Fitting an antibody to an elongation factor domain

This site posed a problem of mixed chemistry. Aromatic and aliphatic side chains lay among charged loops and exposed backbone, so a binder had to cover greasy patches while satisfying their polar neighbors. The target was a protein containing the C-terminal domain of translation elongation factor EFTu/EF1A.

Target sequence: MIGTDENRAVLHVEVIFWSGKRKIPPSLVSGKYCPHFVVTGTTEYLGVCFLDGTECTFDTPALGNAQPLYPDTIDYAPLENNAEFLIYEGASAVGKGRVLGRTVPYKVKQQRK

Starting antibody Fv: VH: QVQLVQSGAEVKKPGSSVKVSCKASGGTSSYLELSWVRQAPGQGLEWMGWIFSIIDMANYAQKFQGRVIITADESSNTAYMELNSLKSEDTAVYYCAKMDEGRARIGGDEPYFVLDIWGQGTMVTVSS VL: DIVLTQTPLSLPVSLGDQASISCRSSQSFLEDVGPTNVHWYLQKPGQSPKLLIYKVSNRYSGVPDRFSGSGSGTDFTLKISRVEAEDLGVYFCSQIGFNFITTFGAGTKLELK

This is the structural model for those sequences.
């Protein structure tokens, strides 16, 4: 839902990166990994950036917090709670995930005025 | 079409700092997604770092870690690059460039990232 | 970090010549960012770089069809079928990863003999 605070909600996710797709698992910390999610049954690439997360080991669940990057132009509503998605780097699916929760970050824009 | 307008040329002494601004206009997003790239006279392009204002994070090339600070002010649509402890080899044109993503769908074009819109450049001269 | 090696560094031509510029990416031991997309820029004298080719072979808006890009894996090529005066300048290949780290080749100066 473009134009809502919920469209910029941080996504709390469980992710699994598959062996044989990457040489090493990605790091989920400090904006160092910004893949795309594609929700099961959909075709839209949804760009996100990981803010933090647990250490990744191939084929093993990890936890992460991902920020939607384009909430002003892309509808992130398909990433609702319990949504399942594939993780893409370009055309290559490198893993899968599930949304565990969403948190709308505090923003001071109303208080700035 | 997004446009990037940078602050004017600067002349600095070794050991000082410079802060270059980059104002974005004409876009539909309230967030800034920019890289900073420099070019020494007669030399190639050297990536310095990026900022995505929505995550309030910047990341820097290892060479500049500890000397560069990249920030954004969303209310004015302006990003800043500050380079500290200047040396003569920091004499260069400094560019901001917009990081953009092509929109994509499965079965068609894949997503990609590119620096497609560049500021006009800011000459920074470091001399004794 | 990925290193992009361009050859040649200087390419003297006559107007109407064909030109070919090579870009080779290093094998990255930090392949935590997935497949590489190579882009090409032209920097004319006294100007900022301008995007010319994106995603290996796609011409950016307004780029004449005498420019073509190709390649895969670690080897990429830019070709100009008939060099015109406005094509003179420095050509850079570039890559940007899913951690947004950006790498440029050293550049190839296309200049008149």
């Amino acid at each position: 839902m473009i134009g809502t605070d919920e469209n910029r909600a941080v996504l709390h996710v469980e992710v699994i990166f598959w062996s044989g797709k990457r040489k090493i698992p990605p790091s989920l910390v400090s904006g160092k990994y910004c893949p795309h999610f594609v929700v099961t049954g959909t075709t839209e690439y949804l760009g996100v950036c990981f803010l933090d997360g647990t250490e990744c080991t191939f084929d093993t669940p990890a936890l992460g917090n991902a920020q939607p990057l384009y909430p002003d132009t892309i509808d992130y509503a398909p990433l609702e709670n319990n949504a399942e998605f594939l993780i893409y780097e370009g055309a290559s699916a490198v893993g899968k995930g599930r949304v565990l929760g969403r948190t709308v970050p505090y923003k001071v824009k109303q208080q700035r005025k | 079409q997004v446009q990037l307008v940078q602050s004017g040329a600067e002349v600095k002494k070794p050991g000082s700092s410079v802060k270059v601004s980059c104002k974005a206009s004409g876009g539909t997003s309230s967030y800034l997604e920019l890289s900073w790239v420099r070019q020494a006279p007669g030399q190639g392009l050297e990536w310095m770092g990026w900022i995505f204002s929505i995550i309030d994070m910047a990341n820097y090339a290892q060479k500049f870690q500890g000397r560069v600070i990249i920030t954004a002010d969303e209310s004015s649509n302006t990003a800043y690059m500050e380079l500290n402890s200047l040396k003569s080899e920091d004499t260069a044109v400094y560019y901001c460039a917009k990081m953009d993503e092509g929109r994509a769908r499965i079965g068609g074009d894949e997503p990609y990232f590119v620096l497609d819109i560049w500021g006009q450049g800011t000459m920074v001269t470091v001399s004794s | 970090d990925i290193v992009l090696t361009q050859t040649p560094l200087s390419l003297p031509v006559s107007l109407g010549d064909q030109a070919s510029i090579s870009c080779r990416s290093s094998q990255s031991f930090l392949e935590d960012v997935g497949p590489t997309n190579v882009h090409w820029y032209l920097q004319k004298p006294g100007q900022s770089p301008k995007l010319l080719i994106y995603k290996v072979s796609n011409r950016y808006s307004g780029v004449p069809d005498r420019f073509s890009g190709s390649g895969s894996g670690t080897d990429f090529t830019l070709k100009i079928s008939r060099v015109e005066a406005e094509d003179l300048g420095v050509y850079f290949c570039s890559q940007i990863g899913f951690n947004f780290i950006t790498t440029f080749g050293a550049g190839t100066k296309l200049e008149l003999k």

All structures and effects on binding here were computed predictions, and none was measured. H: and L: mark the antibody's heavy and light chains, each numbered sequentially, and unprefixed residues belong to the target. The baseline means the best design so far.

The first mutant changed H:Asp109 to Thr, L:Glu31 to Asp, L:Asp32 to Pro and L:Val33 to Lys. L:Glu31 had formed a salt bridge with Lys23, while the others only grazed the target. The predicted effect was much weaker binding. No reliable pose emerged. Proline may have distorted the first light-chain loop, or lysine met repulsion near Arg22.

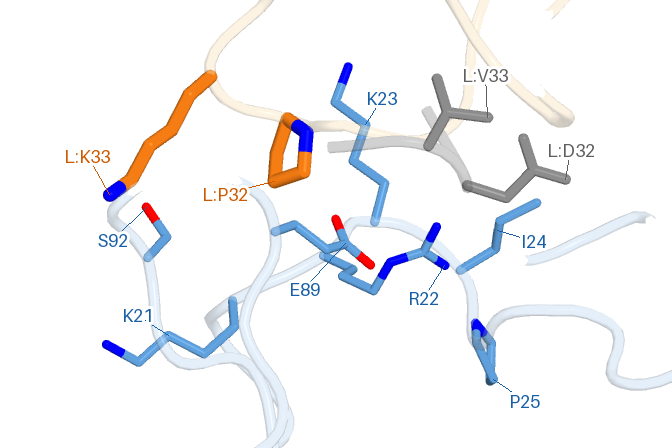
L:Asp32 to Pro and L:Val33 to Lys on the baseline pose near Arg22 and Glu89, with old side chains gray, new ones orange and target residues blue. The close-ups each come from a single predicted structure, whose polar contacts are dashed; the text follows the consensus of the predictions, so the two can differ.

Next came H:Glu101 to Ile, H:Arg103 to Tyr, H:Phe113 to Val and L:Val33 to Tyr. H:Glu101 had hydrogen-bonded to His36 and Tyr70, and H:Phe113 had rested against His36; the other two touched little or nothing. This mutant was expected to bind far more weakly than the baseline. Its placement was uncertain, perhaps because isoleucine could not replace glutamate's hydrogen bonds.

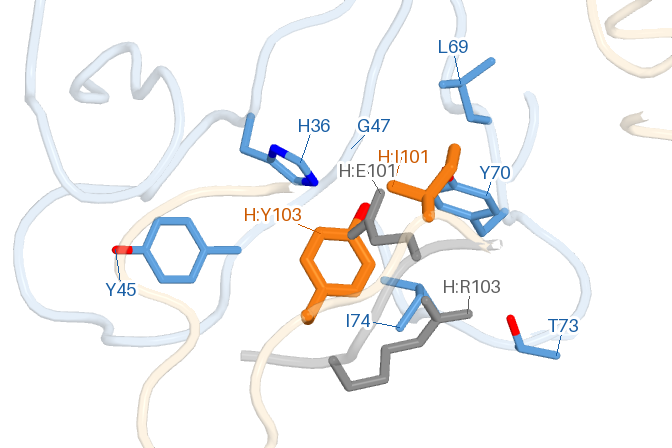
H:Glu101 to Ile and H:Arg103 to Tyr on the baseline pose near His36 and Tyr70.

Another mutant combined H:Tyr31 to Gly, H:Phe52 to Leu and H:Arg105 to Asn. The rings had covered Pro71, Asp72 and Leu69, and the arginine had engaged Thr43 and Glu44. With these changes, the baseline was predicted to remain much the better binder. The model found no convincing complex, plausibly because so much contact surface vanished at once.

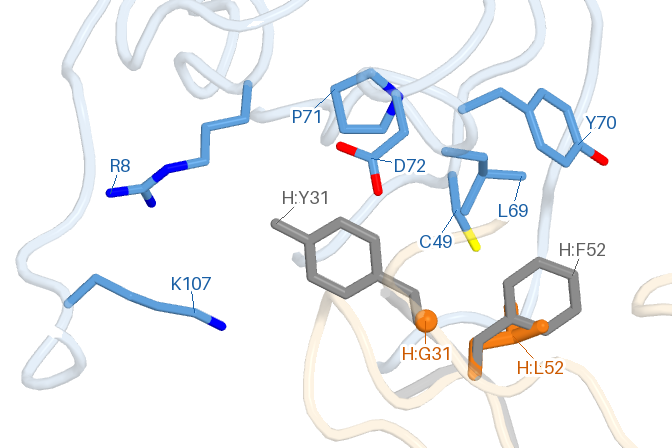
H:Tyr31 to Gly and H:Phe52 to Leu on the baseline pose near Leu69, Pro71 and Asp72.

Then came H:Phe52 to Ala, H:Glu101 to Ile, H:Pro111 to Ile and L:Phe98 to Leu. Besides the heavy-chain contacts already described, H:Pro111 had nestled against His36, Tyr45 and Gly90, and L:Phe98 had touched Glu89 and paired backbones with Cys34. The set greatly weakened predicted binding. With no dependable pose and several contacts disturbed, no single change could be blamed.

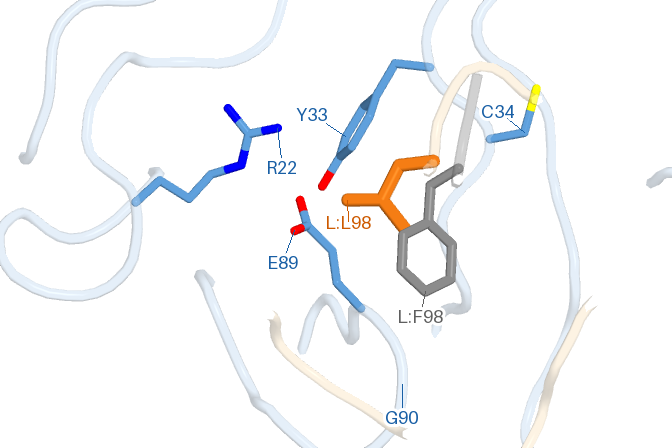
L:Phe98 to Leu on the baseline pose near Cys34 and Glu89.

H:Tyr31 to Lys, H:Phe52 to Leu and H:Pro111 to His revisited residues lying against Pro71, Leu69 and His36, respectively. The model expected binding to fall sharply. It could not place the antibody with confidence. Histidine may have been too bulky for proline's niche, though both aromatic losses were also suspects.

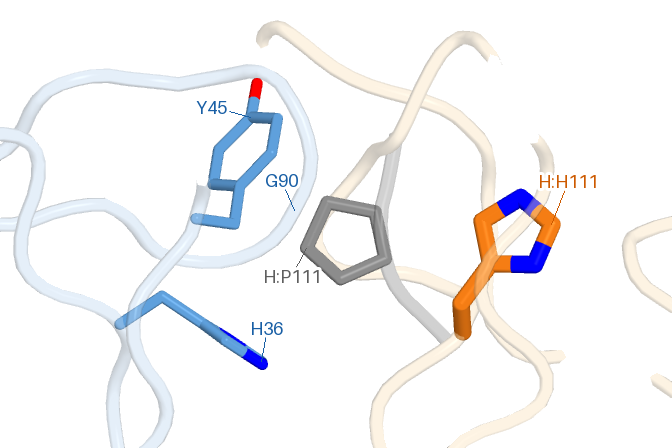
H:Pro111 to His on the baseline pose near His36, Tyr45 and Gly90.

H:Ser29 to Thr altered a residue skimming Asp72, while H:Asn59 to Arg replaced a hydrogen-bond partner of Lys32. The computed effect was much weaker binding. Threonine leaned on Asp72, but neighboring H:Ser30 lost a hydrogen bond there. Arginine sat against Lys32, and repulsion probably outweighed a new bridge from H:Arg103 to Glu44.

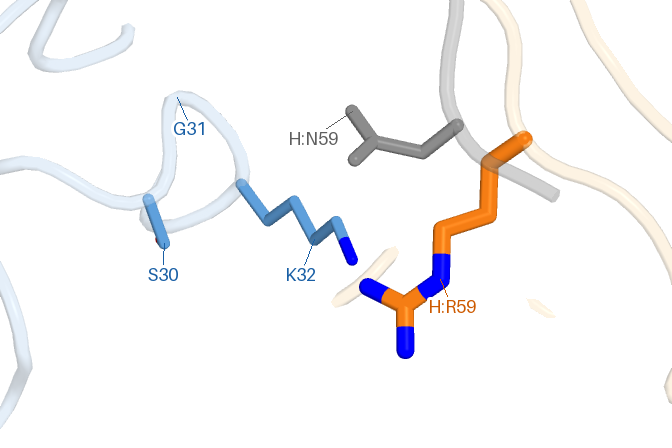
H:Asn59 to Arg near Ser30, Gly31 and Lys32.

H:Ile54 to Tyr was paired with L:Glu31 to Pro. The isoleucine had contacted Gln67, Leu69 and Pro71, and the glutamate had bridged to Lys23. The mutant was predicted to bind far less well than the baseline. Tyrosine gained hydrogen bonds to Arg8, Gln67 and Lys107 but left Leu69, while proline merely brushed Lys21. H:Ser30, H:Tyr31 and H:Ile55 all lost contacts, suggesting that the large ring displaced its neighbors.

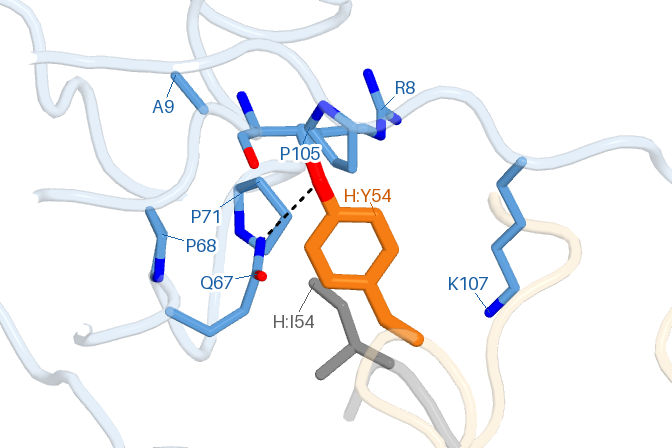
H:Ile54 to Tyr near Arg8, Gln67 and Pro71.

H:Arg103 to Ile accompanied H:Ile106 to Met. The arginine had no lasting partner, whereas the isoleucine lay against Val38, Tyr45 and Tyr88 and paired backbones with Thr43. The baseline was expected to stay well ahead. No trustworthy pose appeared. Flexible methionine may have supported that backbone pairing less well than a beta-branched residue.

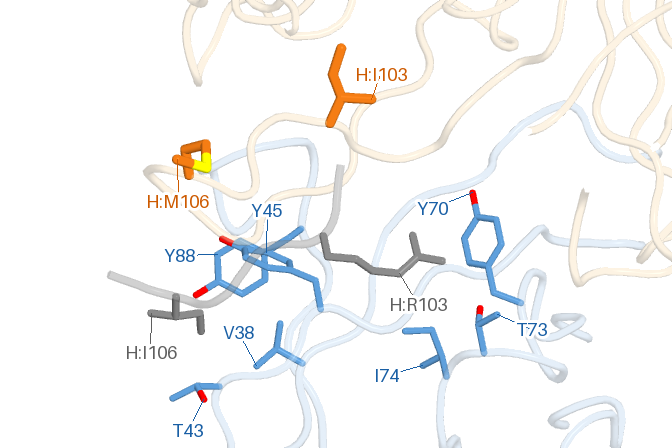
H:Arg103 to Ile and H:Ile106 to Met on the baseline pose near Val38, Tyr45 and Ile74.

The next changes were H:Ser29 to Asp, H:Ile55 to Leu and L:Asp32 to Asn. H:Ile55 had covered Cys49, Leu51 and Gln67, while H:Ser29 grazed Asp72 and L:Asp32 grazed Arg22 and Ile24. Together they greatly weakened predicted binding. The pose was unresolved, with repulsion from Asp72 and leucine's different branching both possible causes.

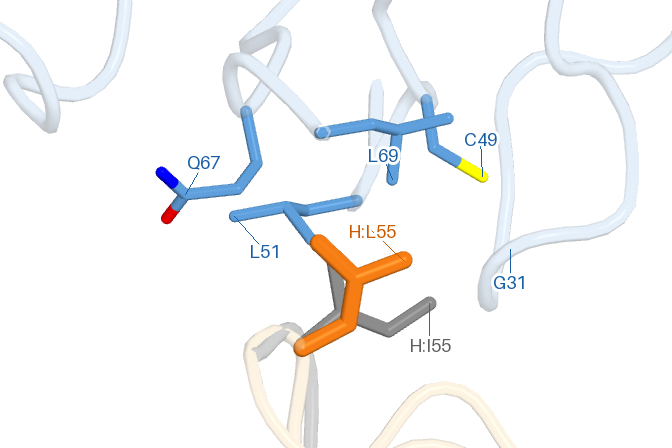
H:Ile55 to Leu on the baseline pose near Cys49, Leu51 and Gln67.

In the third heavy-chain loop, H:Gly102 to Ser joined H:Arg105 to Lys and H:Ile106 to Val. Glycine had no steady contact, arginine had bridged to Glu44, and isoleucine had occupied the Tyr45 patch. The model expected binding to rise, and this became the baseline. Valine kept the patch and backbone pairing, valine and lysine both lay against Thr43, and serine stayed unengaged. H:Arg103 took over Glu44, H:Glu110 bonded to the Ala91 backbone, and H:Phe52 reached Tyr70. The loop may simply have seated better.

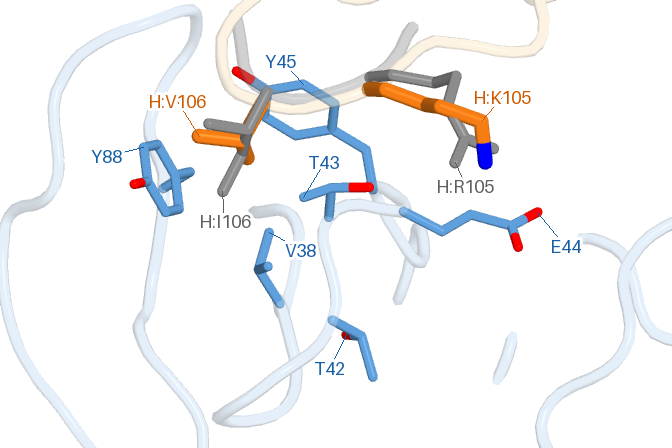
H:Arg105 to Lys and H:Ile106 to Val near Thr43, Glu44 and Tyr45.

H:Arg103 to Ala and H:Glu110 to Asp shortened residues that now held Glu44 and Ile74, and Ala91, respectively. The predicted effect was much weaker binding. Alanine lost contact, and aspartate touched Gly90 and Ala91 without the hydrogen bond. The pose shifted and H:Phe52 left Tyr70, suggesting that the longer side chains had braced the interface.

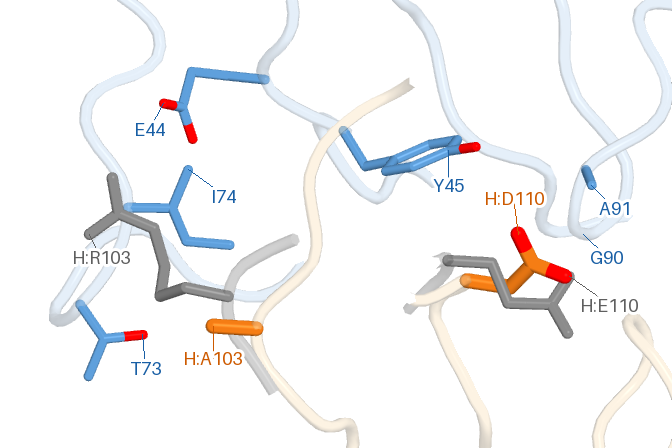
H:Arg103 to Ala and H:Glu110 to Asp near Glu44, Ile74 and Ala91.

H:Ala104 to Met and L:Asn99 to Trp enlarged residues that touched Tyr45 and skimmed Lys32 and Cys34, respectively. This mutant was expected to bind on par with the baseline, which was retained. Methionine stayed on Tyr45, and tryptophan spread across Lys32 to Pro35 and Glu89. Losing the H:Arg103 salt bridge and H:Glu110 hydrogen bond perhaps offset that extra surface.

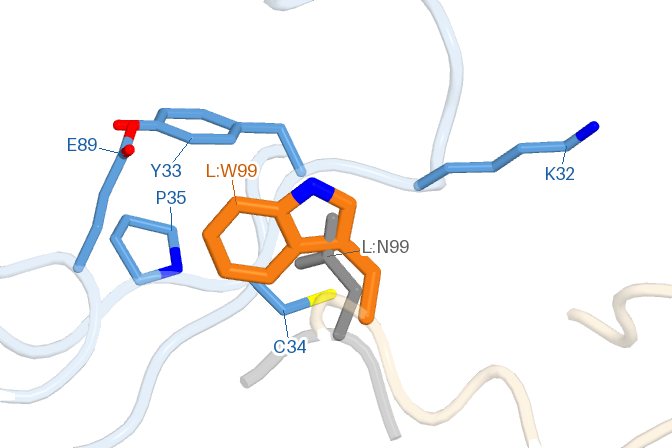
L:Asn99 to Trp near Lys32, Tyr33, Cys34 and Glu89.

H:Ile54 to Val and L:Glu31 to Asp trimmed the residues facing Gln67, Leu69 and Pro71 on one side and Lys23 on the other. The baseline was predicted to be outperformed, so both were carried forward. Valine kept Leu69 and Pro71, aspartate had no steady partner, and H:Arg103 released Glu44. These contacts did not explain the gain.

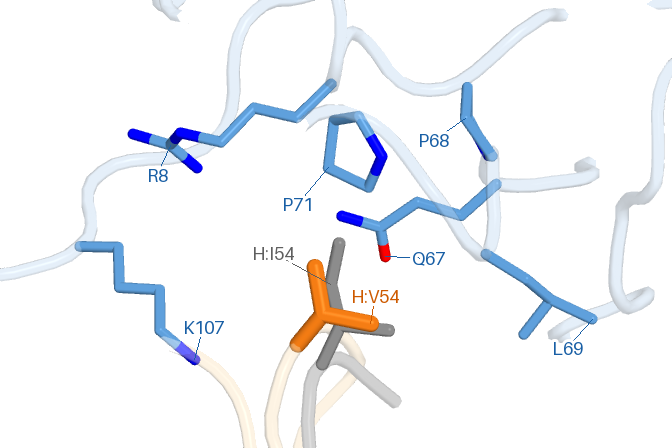
H:Ile54 to Val near Gln67, Leu69 and Pro71.

Next were H:Phe52 to Asn, H:Phe113 to Asn, L:Asp32 to Ser and L:Val33 to Gln. The rings had covered Leu69, Tyr70 and His36, while the light-chain pair brushed Lys21. The changes greatly weakened predicted binding. No credible pose remained, probably because small amides could not replace aromatic surfaces.

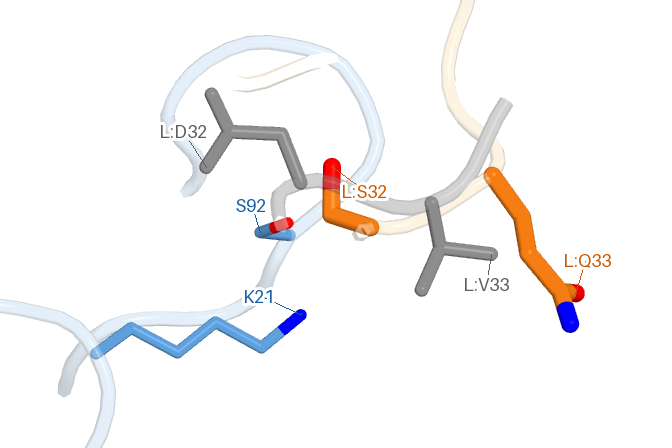
L:Asp32 to Ser and L:Val33 to Gln on the baseline pose near Lys21 and Ser92.

Another mutant combined H:Ala104 to Gly, L:Asp32 to Glu, L:Asn37 to Tyr and L:Phe98 to Tyr. H:Ala104 had touched Tyr45, L:Asp32 grazed Lys21, L:Asn37 lacked a partner, and L:Phe98 contacted Cys34, Glu89 and Gly90. The model expected binding to rise, and all four were kept. L:Tyr98 preserved the Cys34 pairing and added a hydrogen bond to the Gly90 backbone, while the other three touched little or nothing. H:Ile55 met Leu51, and H:Asn59 and L:Asp31 gained hydrogen bonds to Ser30 and Arg22. The added hydroxyl plausibly helped but was never tested alone.

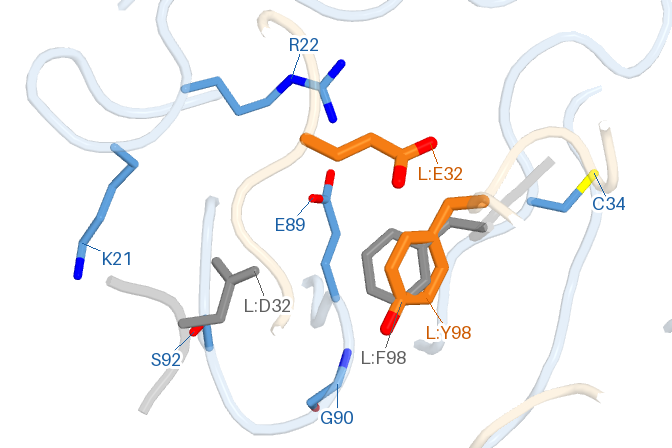
L:Phe98 to Tyr and L:Asp32 to Glu near Arg22, Cys34, Glu89 and Gly90.

That mutant was the overall best, with a confidently modelled interface and far stronger predicted binding than the start.

Final design: VH: QVQLVQSGAEVKKPGSSVKVSCKASGGTSSYLELSWVRQAPGQGLEWMGWIFSVIDMANYAQKFQGRVIITADESSNTAYMELNSLKSEDTAVYYCAKMDESRGKVGGDEPYFVLDIWGQGTMVTVSS VL: DIVLTQTPLSLPVSLGDQASISCRSSQSFLDEVGPTYVHWYLQKPGQSPKLLIYKVSNRYSGVPDRFSGSGSGTDFTLKISRVEAEDLGVYFCSQIGYNFITTFGAGTKLELK

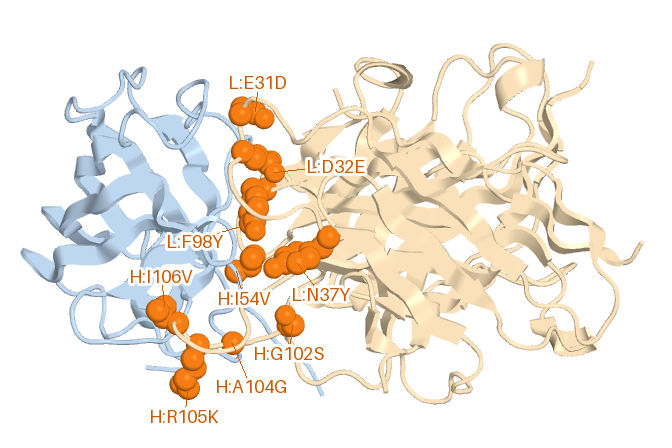
The whole final complex, with the target pale blue, the binder pale orange and side chains differing from the start as orange spheres.

So what did this target want? The predictions favored aromatic rings at H:Tyr31, H:Phe52 and H:Phe113 against Pro71, Leu69 and His36, and compact branched side chains at H:Val54, H:Ile55 and H:Val106 on the greasy patches. They favored H:Glu101 bonding to His36 and Tyr70, H:Pro111 beside Tyr45, long side chains at H:Arg103 and H:Glu110, and a positive charge at H:Lys105 near Glu44. Backbone pairing with Thr43 and Cys34 persisted throughout the accepted designs, with L:Tyr98 also reaching Gly90.

The predictions argued against stripping those rings, adding bulk at H:Val54, placing like charges beside Lys32 or Asp72, and putting proline at L:Asp31 or L:Glu32. Because changes always came in groups, each preference remained an inference.